The target is a bacterial DNA polymerase beta domain protein region.

Target sequence: MSVPTAPEAIPSLFAREVRKRLGAHLKELRLFGSRARGDARVNSDYDMLVIVDARSPEIRATILDIEVDLIARYGVLVTSLVRSEAEWEQRQGTPLALNIEREGRRL

Starting nanobody, numbered sequentially along the chain: QLQLVESGGGLVQAGGSLRLSCTASGSFSRAGWFRQGPGKEREFVAYIIWLGGTTYYADSVKGRFTISRDNAKNTLYLQMNSLKSEDTAVYYCAARNPNIPSLSYVWGKGTRVTVSS

Folding the sequences together gives this model.
Amino acid sequence: MSVPTAPEAIPSLFAREVRKRLGAHLKELRLFGSRARGDARVNSDYDMLVIVDARSPEIRATILDIEVDLIARYGVLVTSLVRSEAEWEQRQGTPLALNIEREGRRL
Amino acid sequence: QLQLVESGGGLVQAGGSLRLSCTASGSFSRAGWFRQGPGKEREFVAYIIWLGGTTYYADSVKGRFTISRDNAKNTLYLQMNSLKSEDTAVYYCAARNPNIPSLSYVWGKGTRVTVSS
Repeated sequence: MSVPTAPEAIPSLFAREVRKRLGAHLKELRLFGSRARGDARVNSDYDMLVIVDARSPEIRATILDIEVDLIARYGVLVTSLVRSEAEWEQRQGTPLALNIEREGRRL
Repeated sequence: QLQLVESGGGLVQAGGSLRLSCTASGSFSRAGWFRQGPGKEREFVAYIIWLGGTTYYADSVKGRFTISRDNAKNTLYLQMNSLKSEDTAVYYCAARNPNIPSLSYVWGKGTRVTVSS
């Protein structure tokens, strides 16, 4: 696979691998934080929201493997917030959730 | 906010060893070392996930560098052996604590390592 030449390629790579490995467990993916807002610096983190049907150690381990592969390959930090649909619903109205709903980018 | 302070950098001869420390103002569960050499972009060196003890290394340092942590001291270490001139860089630690509202990594200010022949 060719290495992407632009910073926006990292979220696309993350999304592709998460969809592939999680399949039907995956309900939604979003980029948020400075990369979604457009005010990121070269070394800014990539912040991802991963909504799944139900959290499990296996799902978390899988997402972590994907994060670390990107960190090791591209020298960037990738962080995932992993929530079930129910957990995400319960967190609506919090400052973080409001920011993600306002500024997040569906992947 | 989590604050990170690197130490242990300095001048060392090629083939020598050096241990870097990164002391955190609070707990962390994921952390890594990165470096930036003269005229180069910052690159990955090593990463640790404390739960389970999994470590990751850049190919250029595998077998020579070891990342570790001391939970009691909130300190991340990088043991660097068989140092080469190409290891000359400013070394940065970055760490995340899942209990802090922000999910982003916090970076230290760096410690300089110079490897002379």

All structures and binding outcomes here are computed predictions, with nothing measured at the bench.

## Trial 1: Position 96

R96L, in the binder's CDR3, strengthens predicted binding and gives us our current lead. The starting nanobody cannot be placed reliably on the target, whereas this one docks with Leu96 grazing target Thr79. So light a contact suggests that removing a long, charged side chain may matter more than adding leucine.

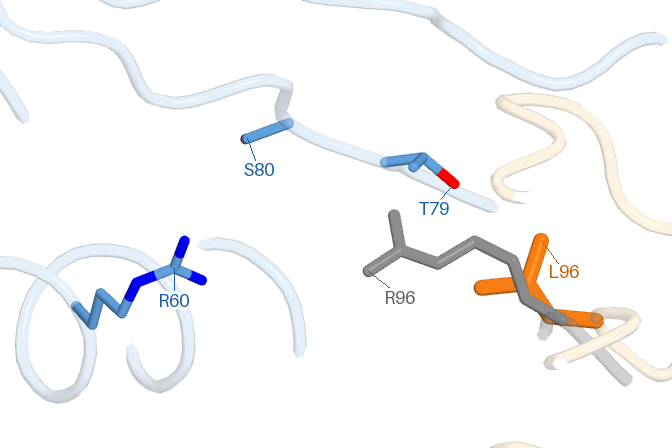
R96L near target Arg60, Thr79 and Ser80, with the old side chain gray, the new one orange and target residues blue. These views use one predicted model apiece and draw its polar contacts as dashes; the description keeps to bonds found in a majority of the models.

## Trial 2: Positions 30 and 47

With R30Y+Y47L, predicted binding is weaker. In the current lead, CDR1 Arg30 lies against target Leu64 and forms a salt bridge with Glu67, while binder Tyr47, at the start of CDR2, covers target Val68 and Ile71. Both holds on this target helix change together, and the pose becomes uncertain.

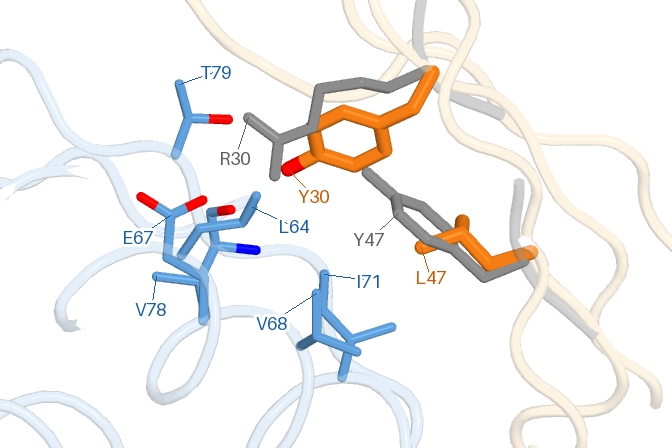
R30Y+Y47L laid onto the earlier pose, near target Leu64, Glu67, Val68 and Ile71.

## Trial 3: Positions 30 and 105

R30K+Y105L makes predicted binding far weaker. Lysine keeps the charge of binder Arg30 but has less reach, and leucine removes a CDR3 ring that rests on target Asp45 and Leu77. Either could be why no reliable pose survives.

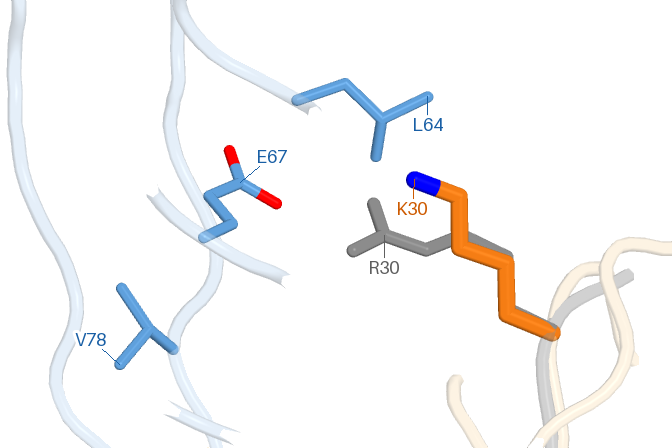
R30K laid onto the earlier pose, near target Leu64, Glu67 and Val78.

## Trial 4: Position 104

S104N leaves predicted binding about level, so the current lead stays. This CDR3 serine only skims target Asp45 and Asp47, and the similarly polar asparagine skims just Asp45. Binder Phe44 also comes off target Ile71, at no evident net cost.

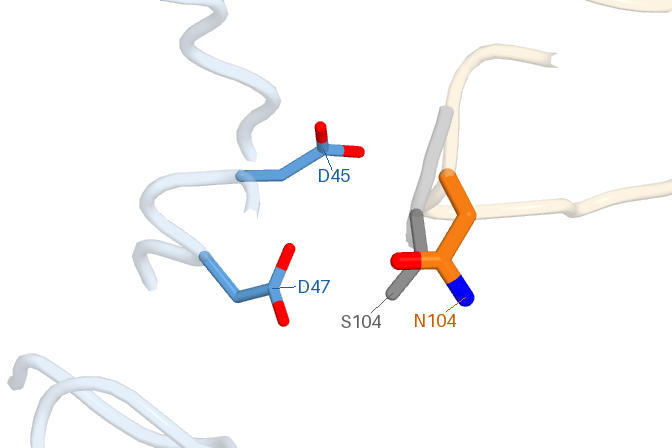
S104N beside target Asp45 and Asp47.

## Trial 5: Positions 52, 101 and 105

G52R+P101E+Y105G gives stronger predicted binding and becomes the current lead. Two previously unengaged positions form salt bridges: CDR2 Arg52 with target Asp65, and CDR3 Glu101 with target Arg83 and Arg91. Binder Gly105 gives up the ring's packing but keeps the backbone hydrogen bond to target Asp45.

Nearby, binder Ala94 and Leu96 settle onto target Leu77 and Thr79, respectively, and binder Trp107 hydrogen-bonds to target Asp45. Charge pairing and closer seating could both help, though no mutation is tested alone.

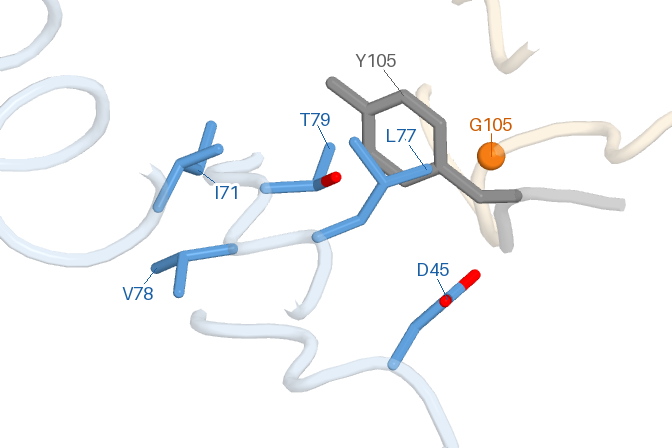
Y105G near target Asp45, Leu77 and Thr79.

## Trial 6: Positions 30 and 102

Predicted binding is essentially unchanged by R30Q+S102R, and neither mutation is kept. Binder Gln30 loses the salt bridge to target Glu67 and only brushes Leu64, while CDR3 position 102 has no lasting contact before or after. The bridge appears dispensable in this background.

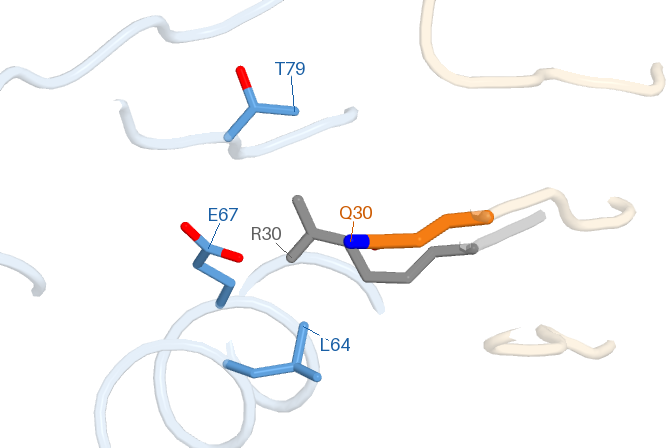
R30Q near target Leu64, Glu67 and Thr79.

## Trial 7: Position 102

S102L makes no real difference to predicted binding and is set aside. Neither side chain engages the target steadily, so the added hydrophobic surface apparently goes unused.

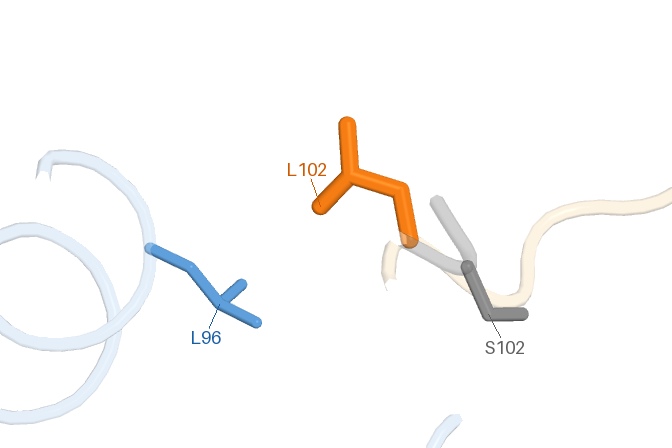
S102L near target Leu96, with the old binder laid onto the new pose.

## Trial 8: Positions 56, 102 and 105

After Y56F+S102T+G105I, predicted binding is far weaker, with no dependable pose. In the current lead, Tyr56 at the end of CDR2 rests on target Val68, Ser102 is free, and Gly105 bonds through its backbone to target Asp45. I suspect the branched isoleucine disturbs that backbone, although size alone cannot explain it, since tyrosine makes the same bond.

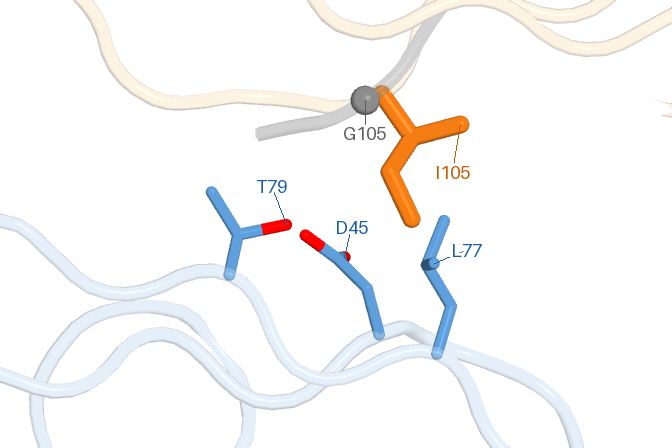
G105I near target Asp45, Leu77 and Thr79.

## Trial 9: Positions 30, 52 and 56

R30W+R52Y+Y56F sharply weakens predicted binding. Aromatic rings replace the arginines paired with target Glu67 and Asp65, binder Tyr56 loses its hydroxyl, and the docking becomes uncertain. Trading both positive charges for bulk probably suits this partly acidic helix poorly.

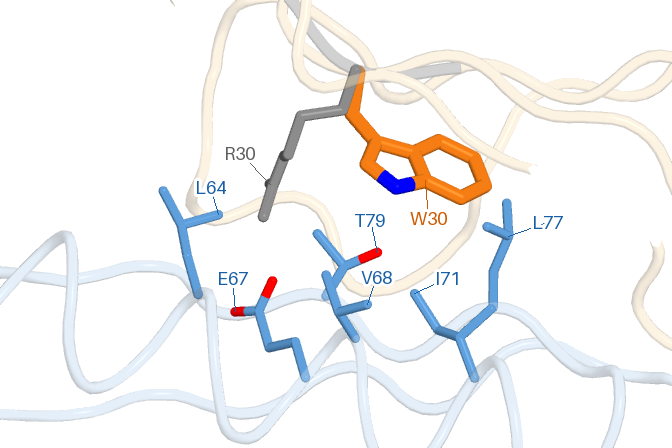
R30W laid onto the earlier pose, near target Leu64, Glu67, Val68 and Ile71.

## Trial 10: Positions 49 and 103

With I49V+L103R, predicted binding holds steady and the current lead stands. The shorter Val49 in CDR2 still reaches target Leu64. In CDR3, Leu103 only grazes target Phe32 and Asp47, whereas Arg103 lies against target Phe32 and Leu81, extra packing that brings no net gain.

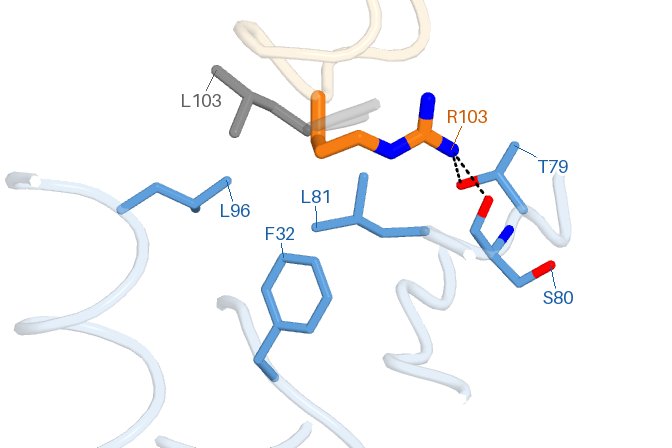
L103R near target Phe32, Thr79 and Leu81.

## Trial 11: Positions 30 and 105

R30G+G105S leaves predicted binding much weaker and the pose unresolved. Glycine removes the binder side chain that meets target Leu64 and Glu67, while serine adds one where the binder backbone bonds to target Asp45. Since Gln30 is tolerated in trial 6, a looser CDR1 or a disturbed CDR3 seems a likelier cause than the lost charge.

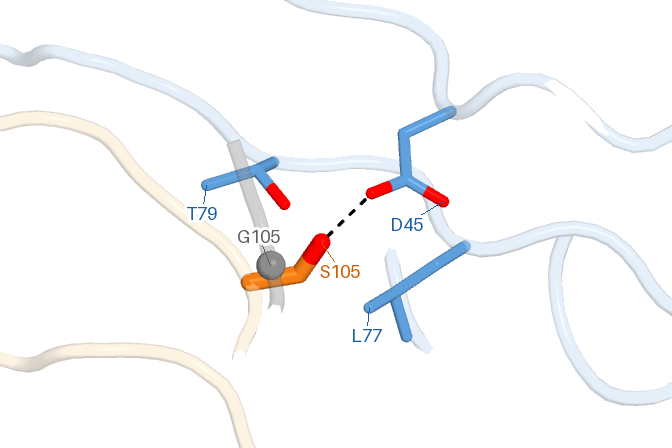
G105S near target Asp45, Leu77 and Thr79.

## Trial 12: Positions 96 and 103

L96I+L103R strengthens predicted binding, and both mutations carry forward. Binder Ile96 sits on target Thr79, as leucine does, while Arg103 has no persistent contact this time. Given the neutral trial 10, a better fit of isoleucine against the target strand is plausible, but the contacts do not establish it.

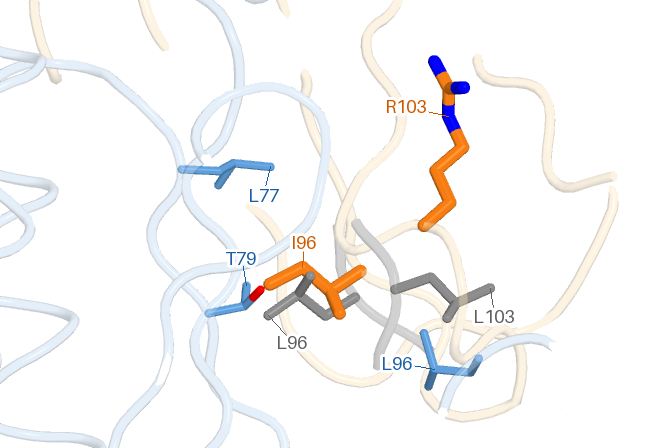
L96I+L103R near target Leu77, Thr79 and Leu96.

## Trial 13: Positions 50 and 54

W50L+T54S yields stronger predicted binding and takes over as the current lead. Both CDR2 side chains shrink, and neither position touches the target consistently before or after. The contacts leave this gain unexplained.

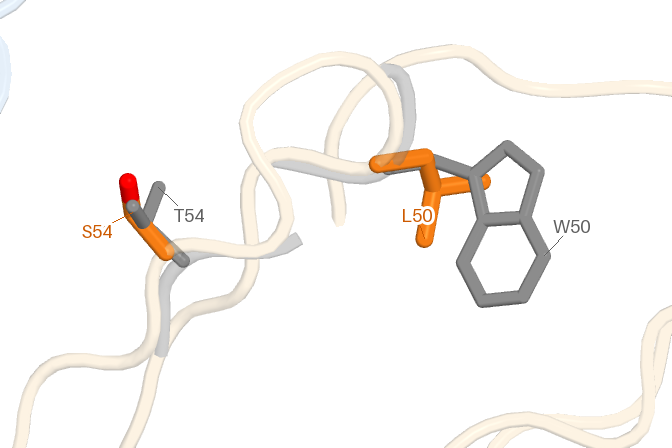
W50L+T54S, with no target residue close enough to draw.

## Trial 14: Positions 47 and 104

With Y47V+S104Y, predicted binding falls steeply and no convincing pose remains. Valine is probably too short to cover target Val68 and Ile71 as binder Tyr47 does. Binder Ser104, which by now hydrogen-bonds to target Asp47, also gives way to a much larger residue, so either mutation could be responsible.

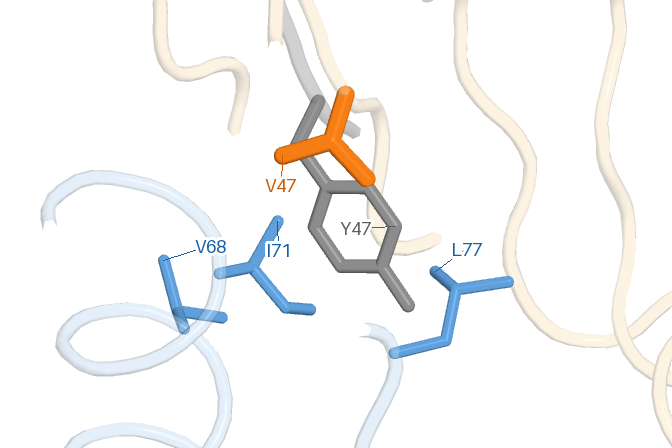
Y47V near target Val68, Ile71 and Leu77.

## Trial 15: Positions 30 and 56

R30S+Y56F weakens predicted binding. Binder Phe56 still rests on target Val68, but Ser30 reaches neither target Leu64 nor Glu67, making it the likelier cause. The changes spread further: binder Ile49 gains target Val68, while binder Phe44, Glu101 and Ser104 lose their respective contacts with target Ile71, Leu96 and Asp47.

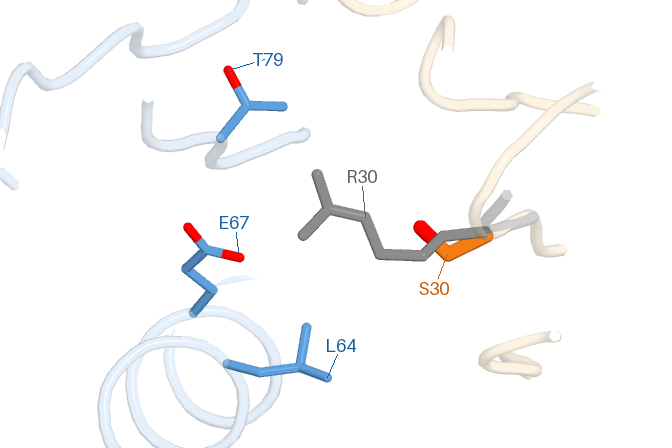
R30S near target Leu64, Glu67 and Thr79.

## Trial 16: Positions 49 and 104

For I49T+S104R, predicted binding comes out weaker. Binder Thr49 still meets target Leu64, but offers it a more polar surface. Binder Arg104, despite its complementary charge, merely brushes target Asp47 and loses serine's hydrogen bond. New packing between binder Ile96 and target Leu77 apparently fails to compensate.

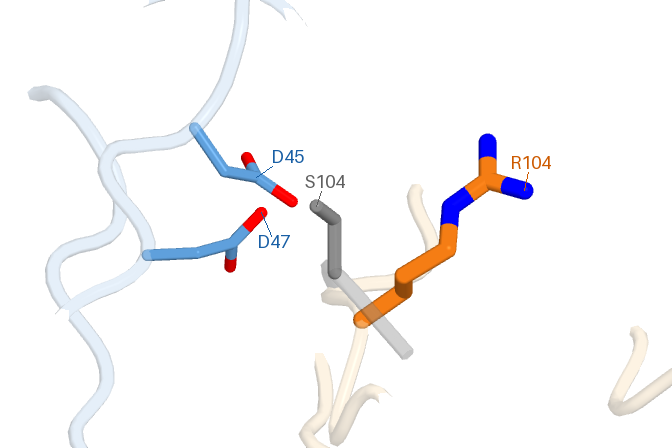
S104R beside target Asp45 and Asp47.

## Trial 17: Positions 30 and 100

R30Q+I100V makes predicted binding stronger and becomes the current lead. Binder Gln30 again gives up target Glu67 and just skims Leu64, and CDR3 position 100 has no stable contact with either residue. Binder Tyr47 shifts from target Val68 to Leu77, binder Arg52 gains target Leu64, and binder Phe44 leaves target Ile71. This repacking may underlie the gain, but neither mutation can be credited alone.

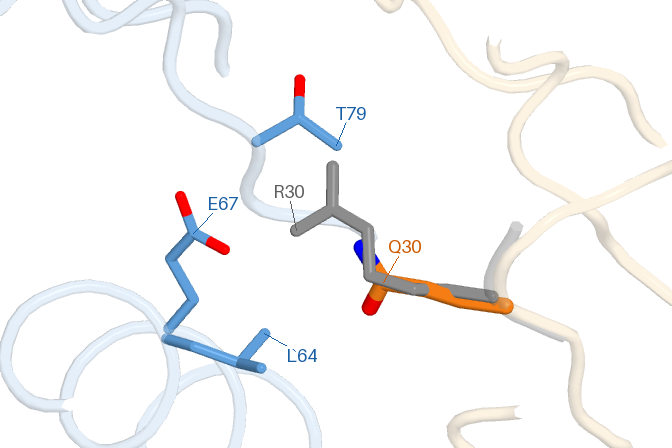
R30Q near target Leu64, Glu67 and Thr79.

## Trial 18: Positions 30 and 47

Q30V+Y47F makes predicted binding far weaker. Locally little seems amiss: binder Val30 packs against target Leu64, and binder Phe47 keeps target Ile71 and Leu77. Binder Phe34 and Ile49 even gain target Val76 and Val68, respectively.

However, binder Arg52 and Ser102 come off target Leu64 and Leu96, and binder Arg103 loses a backbone hydrogen bond it has acquired with target Thr79. These losses may contribute, though they do not clearly account for so large a drop.

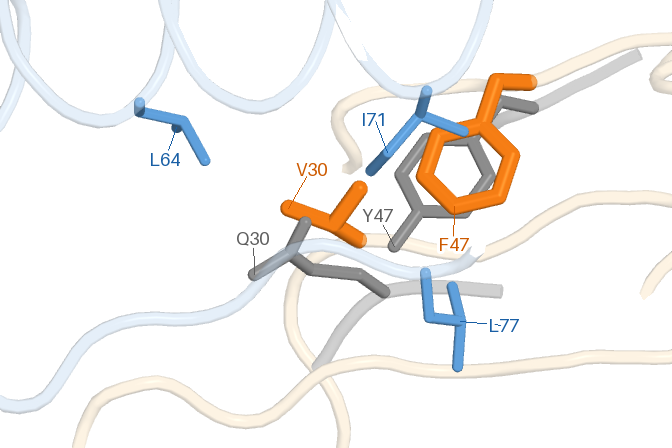
Q30V+Y47F near target Leu64, Ile71 and Leu77.

## What this target wants

The best design is that of trial 17, with a confident modelled interface and far stronger predicted binding than the start. It carries R30Q+W50L+G52R+T54S+R96I+I100V+P101E+L103R+Y105G.

Final sequence: QLQLVESGGGLVQAGGSLRLSCTASGSFSQAGWFRQGPGKEREFVAYIILLRGSTYYADSVKGRFTISRDNAKNTLYLQMNSLKSEDTAVYYCAAINPNVESRSGVWGKGTRVTVSS

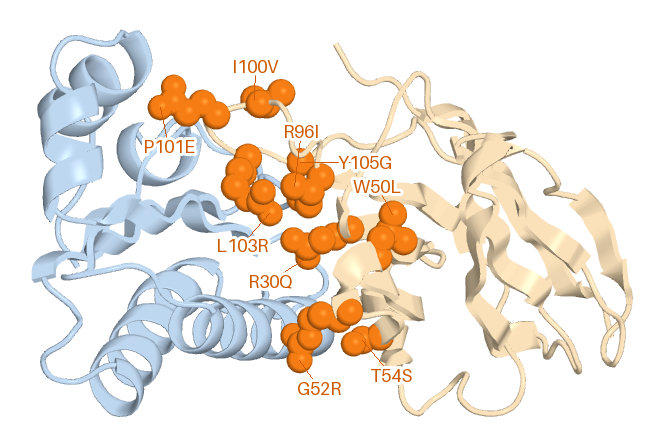
The whole final complex, with the target pale blue, the binder pale orange and side chains that differ from the start as orange spheres.

The predictions favor aromatic and aliphatic cover for the target helix from Leu64 to Ala72, supplied by binder Phe34, Phe44, Tyr47, Ile49 and Tyr56. Beside it, target Leu77 and Thr79 suit compact nonpolar partners, here binder Ala94 and Ile96.

Around that core, they favor matched charges, with binder Arg52 facing target Asp65 and binder Glu101 facing target Arg83 and Arg91. Hydrogen bonds complete the interface, joining binder Gly105 and Trp107 to target Asp45, binder Arg42 to target Asn43, and binder Arg103 to target Thr79. Binder position 30 does well with a long polar side chain, glutamine or arginine.

The cautions all come from combined mutations, so they are tentative. In the binder, the predictions disfavor replacing Tyr47, even with phenylalanine, and putting small or aromatic residues at 30, phenylalanine at 56, tyrosine or arginine at 104, or leucine, isoleucine or serine at 105.